The starting design is a 90-residue minibinder that lies against its target, an HTH LuxR-type domain-containing protein, mainly through its second and third helices and the loop between them.

Target sequence: MQKLARGLEDKLANCIHLQTQEEKICQILHALDELSICDKTSFFRYSPIGYVGEGVAAMQDGQLQSISYIRDDIRSLPIVKTAVEKRKTTYHEGKDIITLISSRYHRTEPLKALLVIPITVNNMTIAYLCCEFTKNSVRFSEQELDQFTIFGQSAGELFIQPQINAHPKLSPRENQVLRALANGMSTKELTSLLSLSEATVKQYIKSVLIKLDAKNRAHAVSIYLGQML

Starting binder sequence: SSASKVAFSLSKFYEELKKEVRREGKKVSGSKEKEEVFEKLKKEVVEKLYKILEKYFDDDDDGDENKEILQIVQEFLFLAFLFMRKVFFN

Folding the sequences together gives this model.
């Protein structure tokens, strides 16, 4: 299965310059369709706040279809929930999977297996792919499933805006502190990262809050992320 | 927990936000108008997020709960701005 790893690597190498989300989604679906791994691949947006998977598009035999009629609570779809929450590709075969998801999909043929690939940015799942096997199931090694997980990470990077973030009111060190806070780092983690005392880190945080006219850390992070997205 | 309450409040706000973003997206057609409305909505998101968080976030606490709240906030903002960009700039 060295072909799988190479095929996945090659397919995303040319996607970094795409402009719209539709173009990116289409290229992700094309990458998997061209590898002929499964019979149909579907792209779902995921909302971690509401546990909602919203269908966008599916690819079958090079043909793109809208699946915007599908909206799922992933807590009722264990194979999807596991992939999304663990940020790892899941694969299930057998008739039990069909009963878990069959009411949510149009089926002219019963599913033999389902591969779910989470699309992730940092530690956050933003979408997932459902790869349907209707003719024959395929056996995947753990190493091959890991390659799909890496593919999902690479696909997720297509949706990140380039980081161009130096806030003009903040010193270089203050910007480092704010970026670290926006990544969820604690004061203790900041002391290690920046080689500073806890007191000094707290002074930088206070200075950031004052300069941004922010009432607390969450407010400062909200302001920062709003400027960057 | 406070993190759970933040997540619940943000999910309710997100459903309201999606409706507002769709309405505003239908009203504008020009590239400059889209940018102006998009930036206005970003500011509204930030301010509403802060209003939700002021009830639950402990500014002086270096504990796990505040870290979890910050993670939830980052996930929400990323998701919200992705949705807004889809509507205005596809």
């Amino acid at each position: 299965m060295q072909k799988l790893a190479r095929g996945l690597e090659d397919k995303l190498a040319n996607c970094i310059h795409l402009q719209t989300q539709e173009e990116k989604i289409c290229q992700i679906l094309h990458a998997l369709d061209e590898l002929s791994i499964c019979d149909k691949t579907s792209f779902f947006r995921y909302s971690p706040i509401g546990y909602v998977g919203e269908g966008v598009a599916a690819m079958q035999d090079g043909q793109l279809q809208s699946i915007s009629y599908i909206r799922d609570d992933i807590r009722s779809l264990p194979i999807v929930k596991t992939a999304v929450e663990k940020r790892k590709t899941t694969y299930h075969e057998g008739k039990d999977i069909i009963t878990l998801i069959s009411s949510r999909y149009h089926r002219t043929e019963p599913l033999k297996a389902l591969l779910v690939i989470p699309i992730t940015v940092n530690n956050m799942t933003i979408a997932y792919l459902c790869c349907e096997f209707t003719k024959n199931s395929v056996r995947f090694s753990e190493q091959e499933l890991d390659q799909f997980t890496i593919f999902g990470q690479s696909a997720g990077e297509l949706f990140i805006q380039p980081q161009i973030n130096a806030h003009p009111k903040l010193s270089p060190r203050e910007n480092q502190v704010l970026r670290a806070l926006a990544n969820g780092m604690s004061t203790k983690e900041l002391t290690s990262l920046l080689s500073l005392s806890e007191a000094t880190v707290k002074q930088y945080i206070k200075s950031v809050l004052i300069k941004l006219d922010a009432k607390n850390r969450a407010h400062a992070v909200s302001i920062y992320l709003g400027q960057m997205l | 927990s406070s993190a759970s309450k933040v997540a619940f409040s943000l999910s309710k706000f997100y459903e309201e936000l999606k409706k507002e973003v769709r309405r505003e997206g239908k009203k504008v057609s020009g590239s400059k108008e889209k940018e102006e409305v998009f930036e206005k909505l970003k500011k509204e998101v930030v301010e509403k997020l802060y209003k939700i968080l002021e009830k639950y976030f402990d500014d002086d606490d270096d504990g796990d709960e505040n870290k979890e709240i910050l993670q939830i906030v980052q996930e929400f903002l990323f998701l919200a701005f992705l949705f807004m960009r889809k509507v205005f700039f596809n």

On the binder's second helix, V46 rests on target S222 and I223, and Y50 on target K215 and H219. The loop places D59 and D62 near target R217. On the third helix, K67 pairs with target E189, Q74 and L77 meet target L225, F78 covers a hydrophobic patch around target M124 and I126, and K86 lies beside target R45. All structures and outcomes here are computed rather than measured, each effect coming from a comparison of how the predicted interfaces are rated.

Trial 1 makes the loop mutation D59->E, and the modelled interface improves. The aspartate hydrogen-bonds to the backbone of target R217. Glutamate keeps that bond, adds a salt bridge to the same arginine, and packs against target L209 and N216. The extra methylene probably gives the acid the reach to pair with the positive charge. E59 is carried forward.

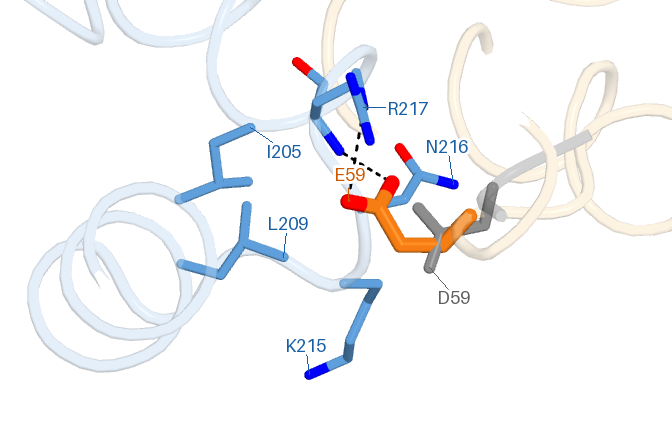
D59->E beside target L209, N216 and R217, with the old side chain gray, the new one orange and target residues blue. Each close-up shows one of several predicted models, with close polar atoms joined by dashes; some don't hold up in repeat predictions, and the text doesn't count them.

In trial 2, R85->F on the third helix makes the modelled interface deteriorate relative to the best design so far. The arginine donates a hydrogen bond to the backbone of target L229, whereas phenylalanine has no side-chain donor and finds no lasting partner. The binder also shifts, and its K42 loses a bond to the backbone of target G226. R85 stays.

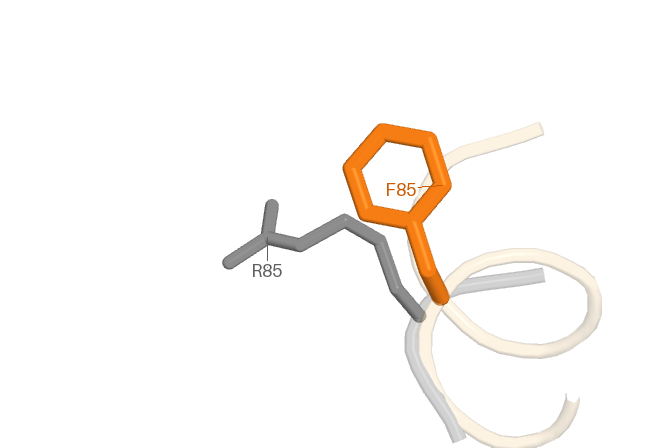
R85->F, with the old binder laid onto the new pose and no target residue near enough to draw.

Trial 3, F78->V, leaves the modelled interface essentially unchanged. The ring spans target V121, M124, I126, L225, M228 and L229, while valine reaches only V121 and M124. The binder repositions, bringing its K42 and V45 onto target L229, which may compensate for the smaller side chain. The mutation is not adopted.

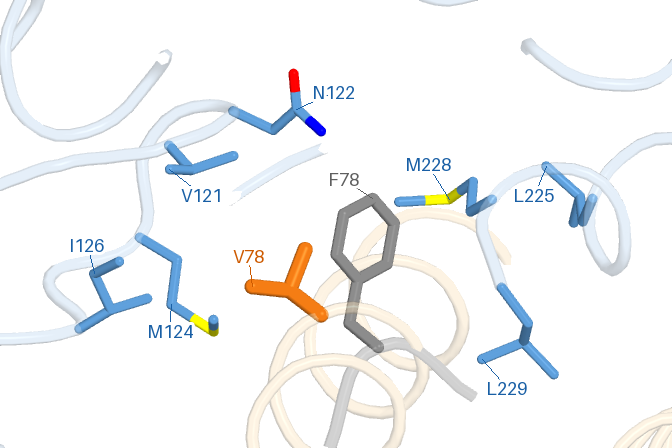
F78->V among target V121, M124, I126, L225, M228 and L229.

With K86->I in trial 4, the modelled interface deteriorates sharply. The lysine packs against target R45 despite their like charges. Isoleucine removes that repulsion and touches both target Q21 and R45, but its branched, nonpolar side chain may be a poor match for these polar neighbors. Farther away, binder E59 loses its salt bridge. K86 is retained.

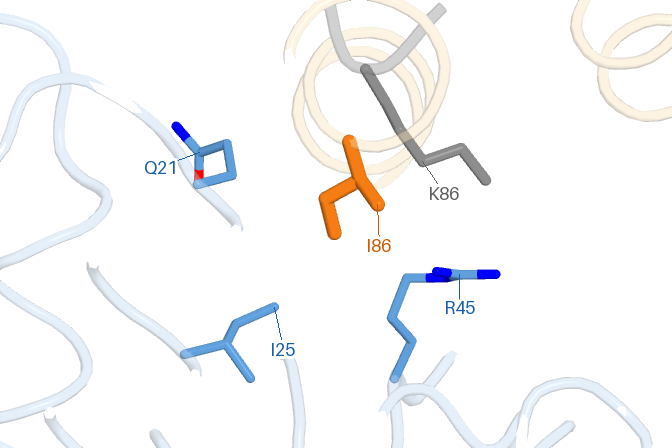
K86->I near target Q21, I25 and R45.

Trial 5 introduces Q74->F in the third helix, and the modelled interface deteriorates. Glutamine touches only target L225, while the ring also reaches target V121, N122, M124, M228 and L229. Meanwhile binder L70 loses contact with target R217 and A218, so the added bulk may be accommodated at the expense of neighboring packing. Q74 stays.

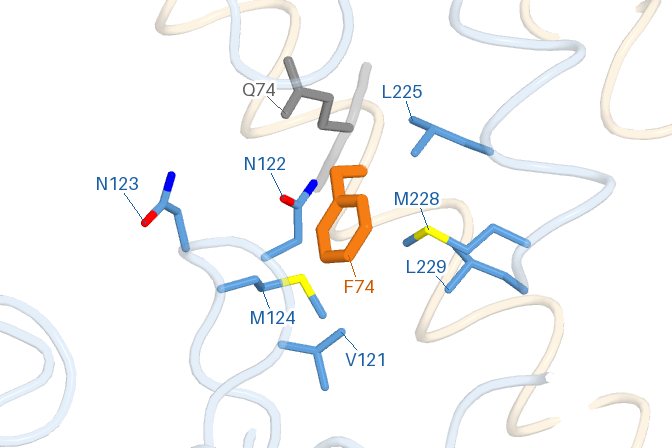
Q74->F among target V121, N122, M124, L225, M228 and L229.

The mutation in trial 6 is Y50->H, on the second helix, and the modelled interface deteriorates. Both rings lie against target K215 and H219, so the contacts do not explain the difference. The larger tyrosine may simply cover them better, and it is kept.

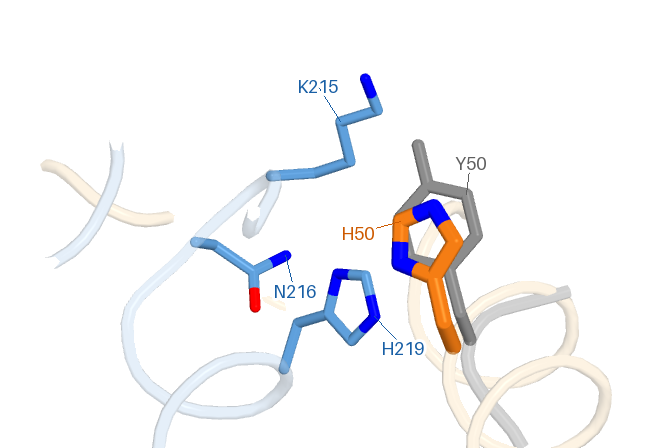
Y50->H beside target K215, N216 and H219.

L77->H, in trial 7, causes a large deterioration of the modelled interface. Leucine packs on target S222 and L225. Histidine touches target L225 and L229 and hydrogen-bonds to the L225 backbone, but the binder moves and its loop loses contacts with target N216 and R217. A polar ring seems ill suited to this largely hydrophobic helix face, and L77 remains.

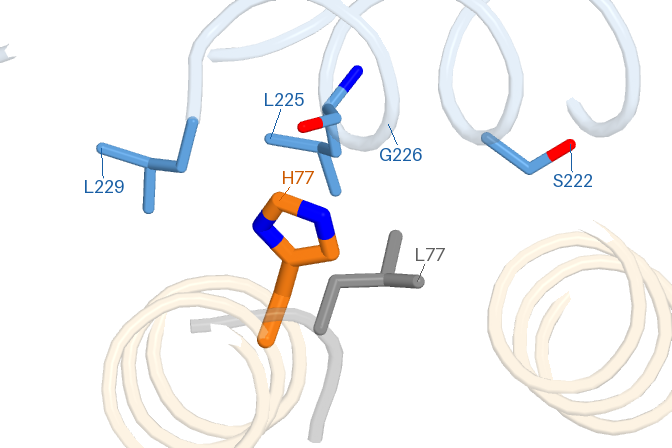
L77->H against target S222, L225, G226 and L229.

Trial 8 tests Q74->N, under which the modelled interface deteriorates. The shorter amide gives up target L225, instead touching target M124 and hydrogen-bonding to the backbone of target A182. The new bond apparently does not make up for the lost packing, so the mutation is dropped.

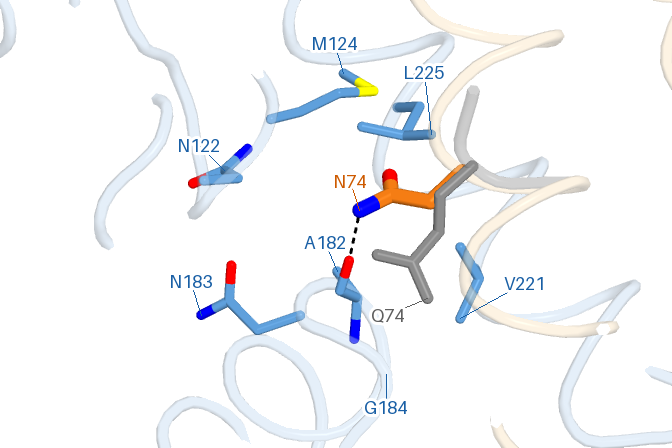
Q74->N near target M124, A182, N183 and L225.

In trial 9, Q74->L makes the modelled interface deteriorate. Leucine meets target L225 just as glutamine does, yet the binder shifts and its F57 leaves target N216 and R217. Since aromatic, shorter polar and aliphatic replacements all fall short, the site plausibly favors glutamine's combination of length and a polar tip. Q74 is kept.

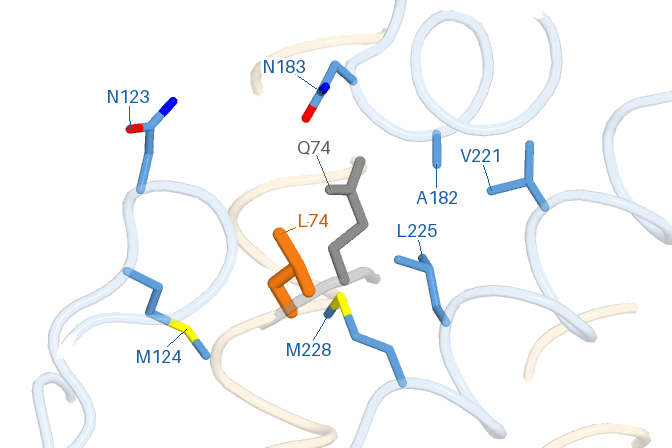
Q74->L near target M124, A182, L225 and M228.

Trial 10 makes K86->Q, and the modelled interface holds steady. Glutamine replaces the like-charge encounter with a hydrogen bond to target R45 and also touches target Q21. Taken with the isoleucine result, this suggests that a flexible polar side chain matters more here than its charge. The best design so far keeps K86.

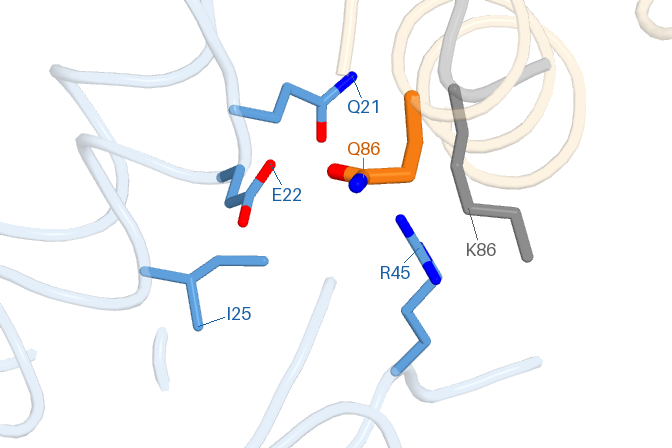
K86->Q near target Q21, E22 and R45.

After L77->K in trial 11, the modelled interface deteriorates. Lysine leaves target S222, packs on target L225 and M228, and forms a salt bridge with target E22. The binder is displaced, with V46 coming off target S222 and Y50 off target K215. As with histidine, a new polar bond appears not to replace leucine's hydrophobic fit, and L77 stays.

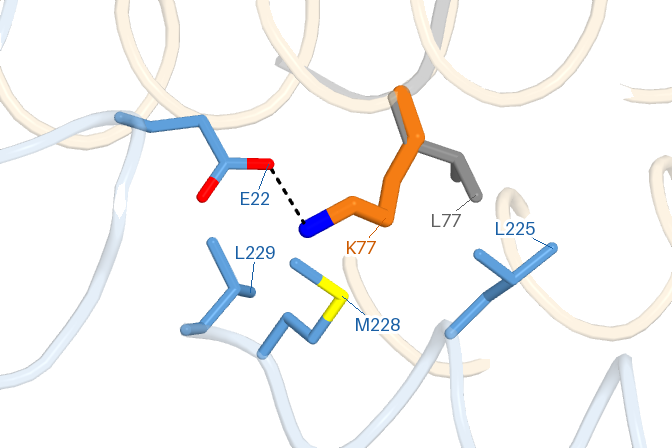
L77->K near target E22, L225, M228 and L229, with the old binder laid onto the new pose.

Trial 12 exchanges isomers with L82->I on the third helix, and the modelled interface deteriorates. Either residue packs on target I126 and hydrogen-bonds through its backbone to target Q21. The losses lie elsewhere and include binder E59's salt bridge. Branching close to the backbone may disturb the helix, although the local contacts reveal no cause. Leucine is retained.

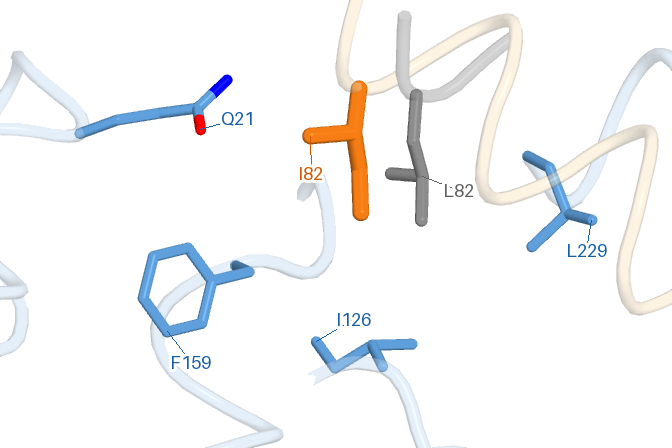
L82->I beside target Q21, I126, F159 and L229.

Trial 13 combines V46->K + E59->R, with no appreciable change in the modelled interface. Position 46 moves from target S222 to G226 and L229. R59 keeps a hydrogen bond from its backbone to target R217 but loses the salt bridge and packing. In the shifted pose, binder K42 and V45 gain contact with target L229, perhaps offsetting those losses. The two effects cannot be separated, and neither mutation is kept.

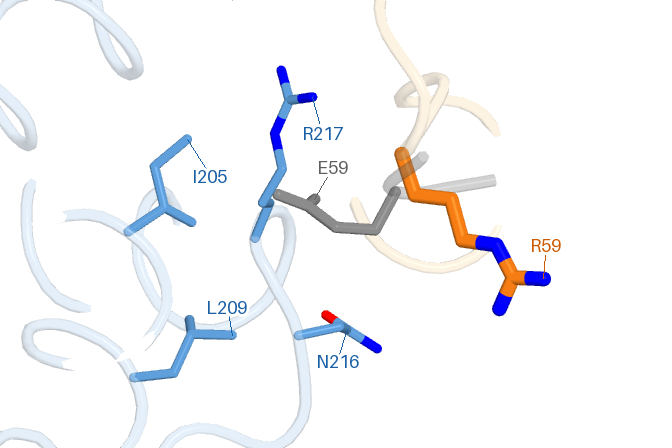
E59->R near target L209, N216 and R217.

In trial 14, the loop mutation D62->E improves the modelled interface. The aspartate hydrogen-bonds to the backbone of target T187 and K188 but sits near the like charge of target E198. Glutamate has no stable contact at all. The binder resettles, with S11 on target I49 and E15 paired with target R71, though also close to target E54. Relief of the repulsion at position 62 or the new pose could account for the gain. E62 joins the best design so far.

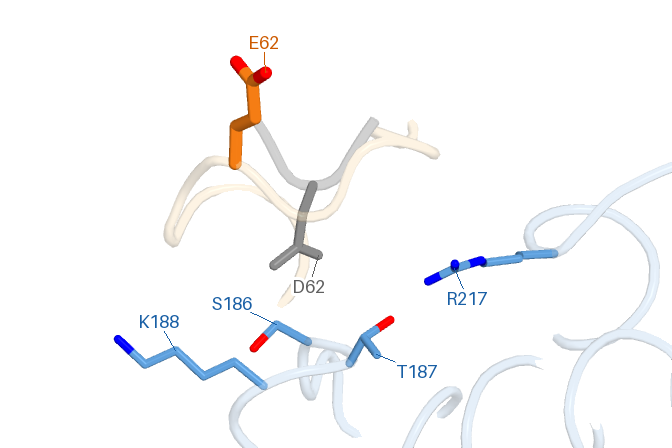
D62->E near target S186, T187, K188 and R217.

With N90->T at the binder's C terminus in trial 15, the modelled interface deteriorates. Asparagine touches target T20 and shares a backbone-to-backbone hydrogen bond with target Q21. Threonine holds neither, and binder E15 loses its salt bridge. Asparagine may better allow the backbone shape that secures this end, and it stays.

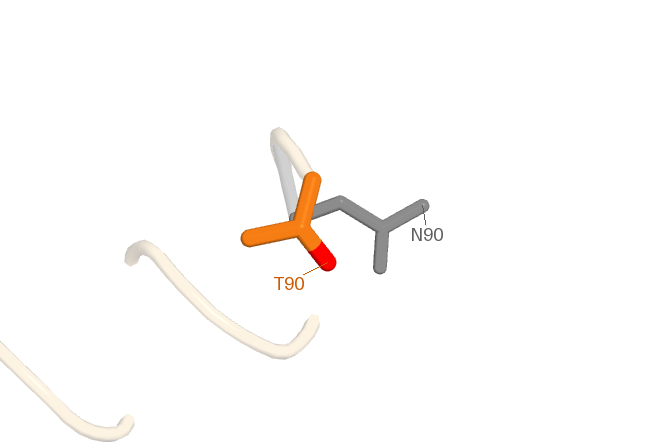
N90->T, with the old binder laid onto the new pose and no target residue within drawing range.

Trial 16 makes E59->N, and the modelled interface deteriorates. In the current pose, glutamate packs on target R217 and bonds to its backbone. Asparagine bonds to the backbones of target R217 and A218 and touches N216, but binder K42 and V45 lose target L229. Like the original aspartate, it is shorter than glutamate, which suggests that reach counts for more than added hydrogen bonds. E59 remains.

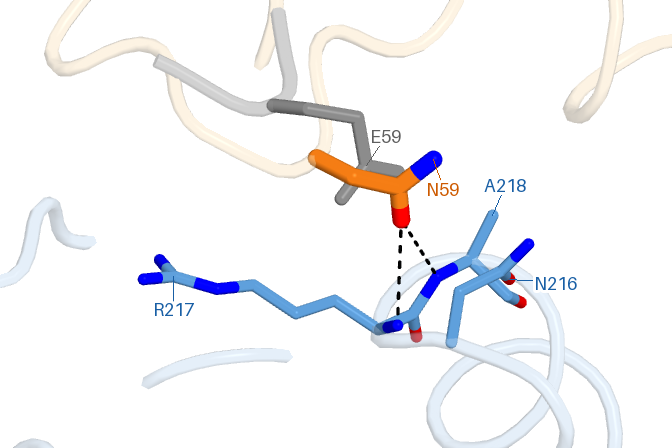
E59->N beside target N216, R217 and A218.

Under F57->L + F81->K in trial 17, the modelled interface improves. In the loop, F57 rests on target A218, whereas leucine has no persistent contact. On the third helix, F81 touches target P162 and L229, and lysine keeps only L229, presumably through its aliphatic stem. Elsewhere, binder E62 gains a salt bridge with target K188 and I72 meets target M124, while E15 and K18 lose their salt bridges. Removing the rings may let the binder seat differently, but neither mutation can be credited alone. Both are carried forward.

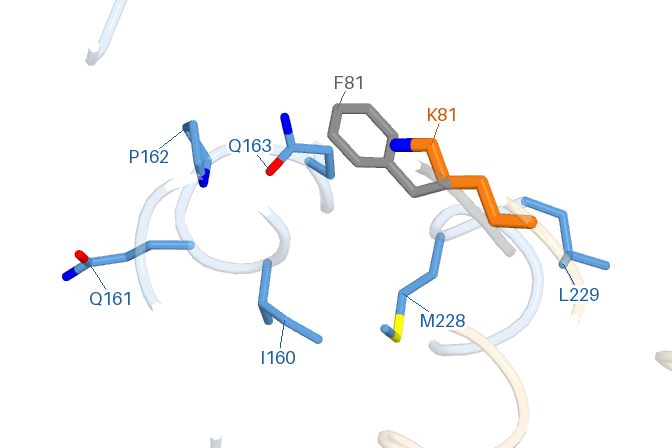
F81->K near target Q161, P162, M228 and L229.

Trial 18, E16->K on the first helix, leaves the modelled interface about where it was. Neither residue engages the target consistently, which probably explains why reversing the charge matters so little. The mutation is not adopted.

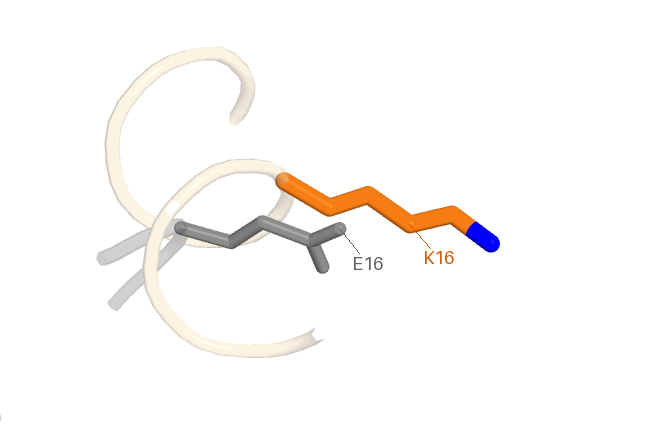
E16->K, with no target residue close enough to be shown.

The best design overall is that of trial 17, carrying F57->L + D59->E + D62->E + F81->K. Its modelled interface is greatly improved over the start and is predicted with confidence.

Final binder sequence: SSASKVAFSLSKFYEELKKEVRREGKKVSGSKEKEEVFEKLKKEVVEKLYKILEKYLDEDDEGDENKEILQIVQEFLFLAKLFMRKVFFN

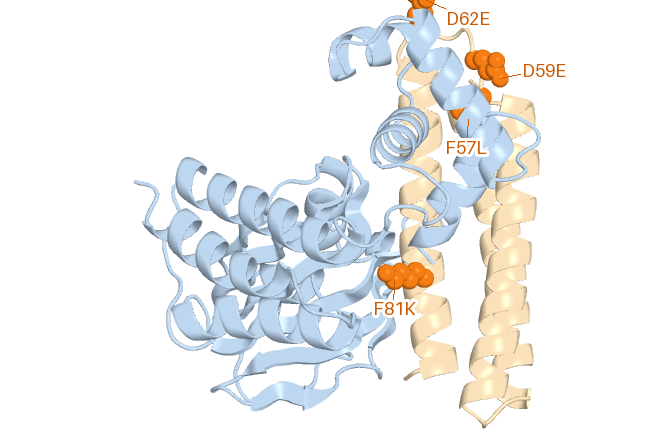
The whole final complex, with the target pale blue, the binder pale orange and side chains that differ from the start as orange spheres.

The predictions favor a binder that covers the target surface from S222 to L229 with hydrophobic groups and places acids beside target R217 and K188. Leucine is preferred at binder position 77, flanked by glutamine at 74, which in the final model packs on target L225 and M228 and hydrogen-bonds to N183. Tyrosine suits position 50, against target K215 and H219. In the loop, glutamate is favored over aspartate at 59 and 62, and these end up paired with target R217 and K188 respectively, while binder K67 pairs with target E189. Toward the C terminus, the models favor leucine at 82, arginine at 85, a flexible polar residue at 86 and asparagine at 90.

They disfavor polar or charged replacements at 77, shorter side chains at 59, isoleucine at 82 or 86, and phenylalanine at 74 or 85. Large rings appear dispensable at 78 and, when replaced together, at 57 and 81. On this target, an added local contact often accompanies a poorer modelled interface, so each mutation is best judged by how the whole binder sits afterward.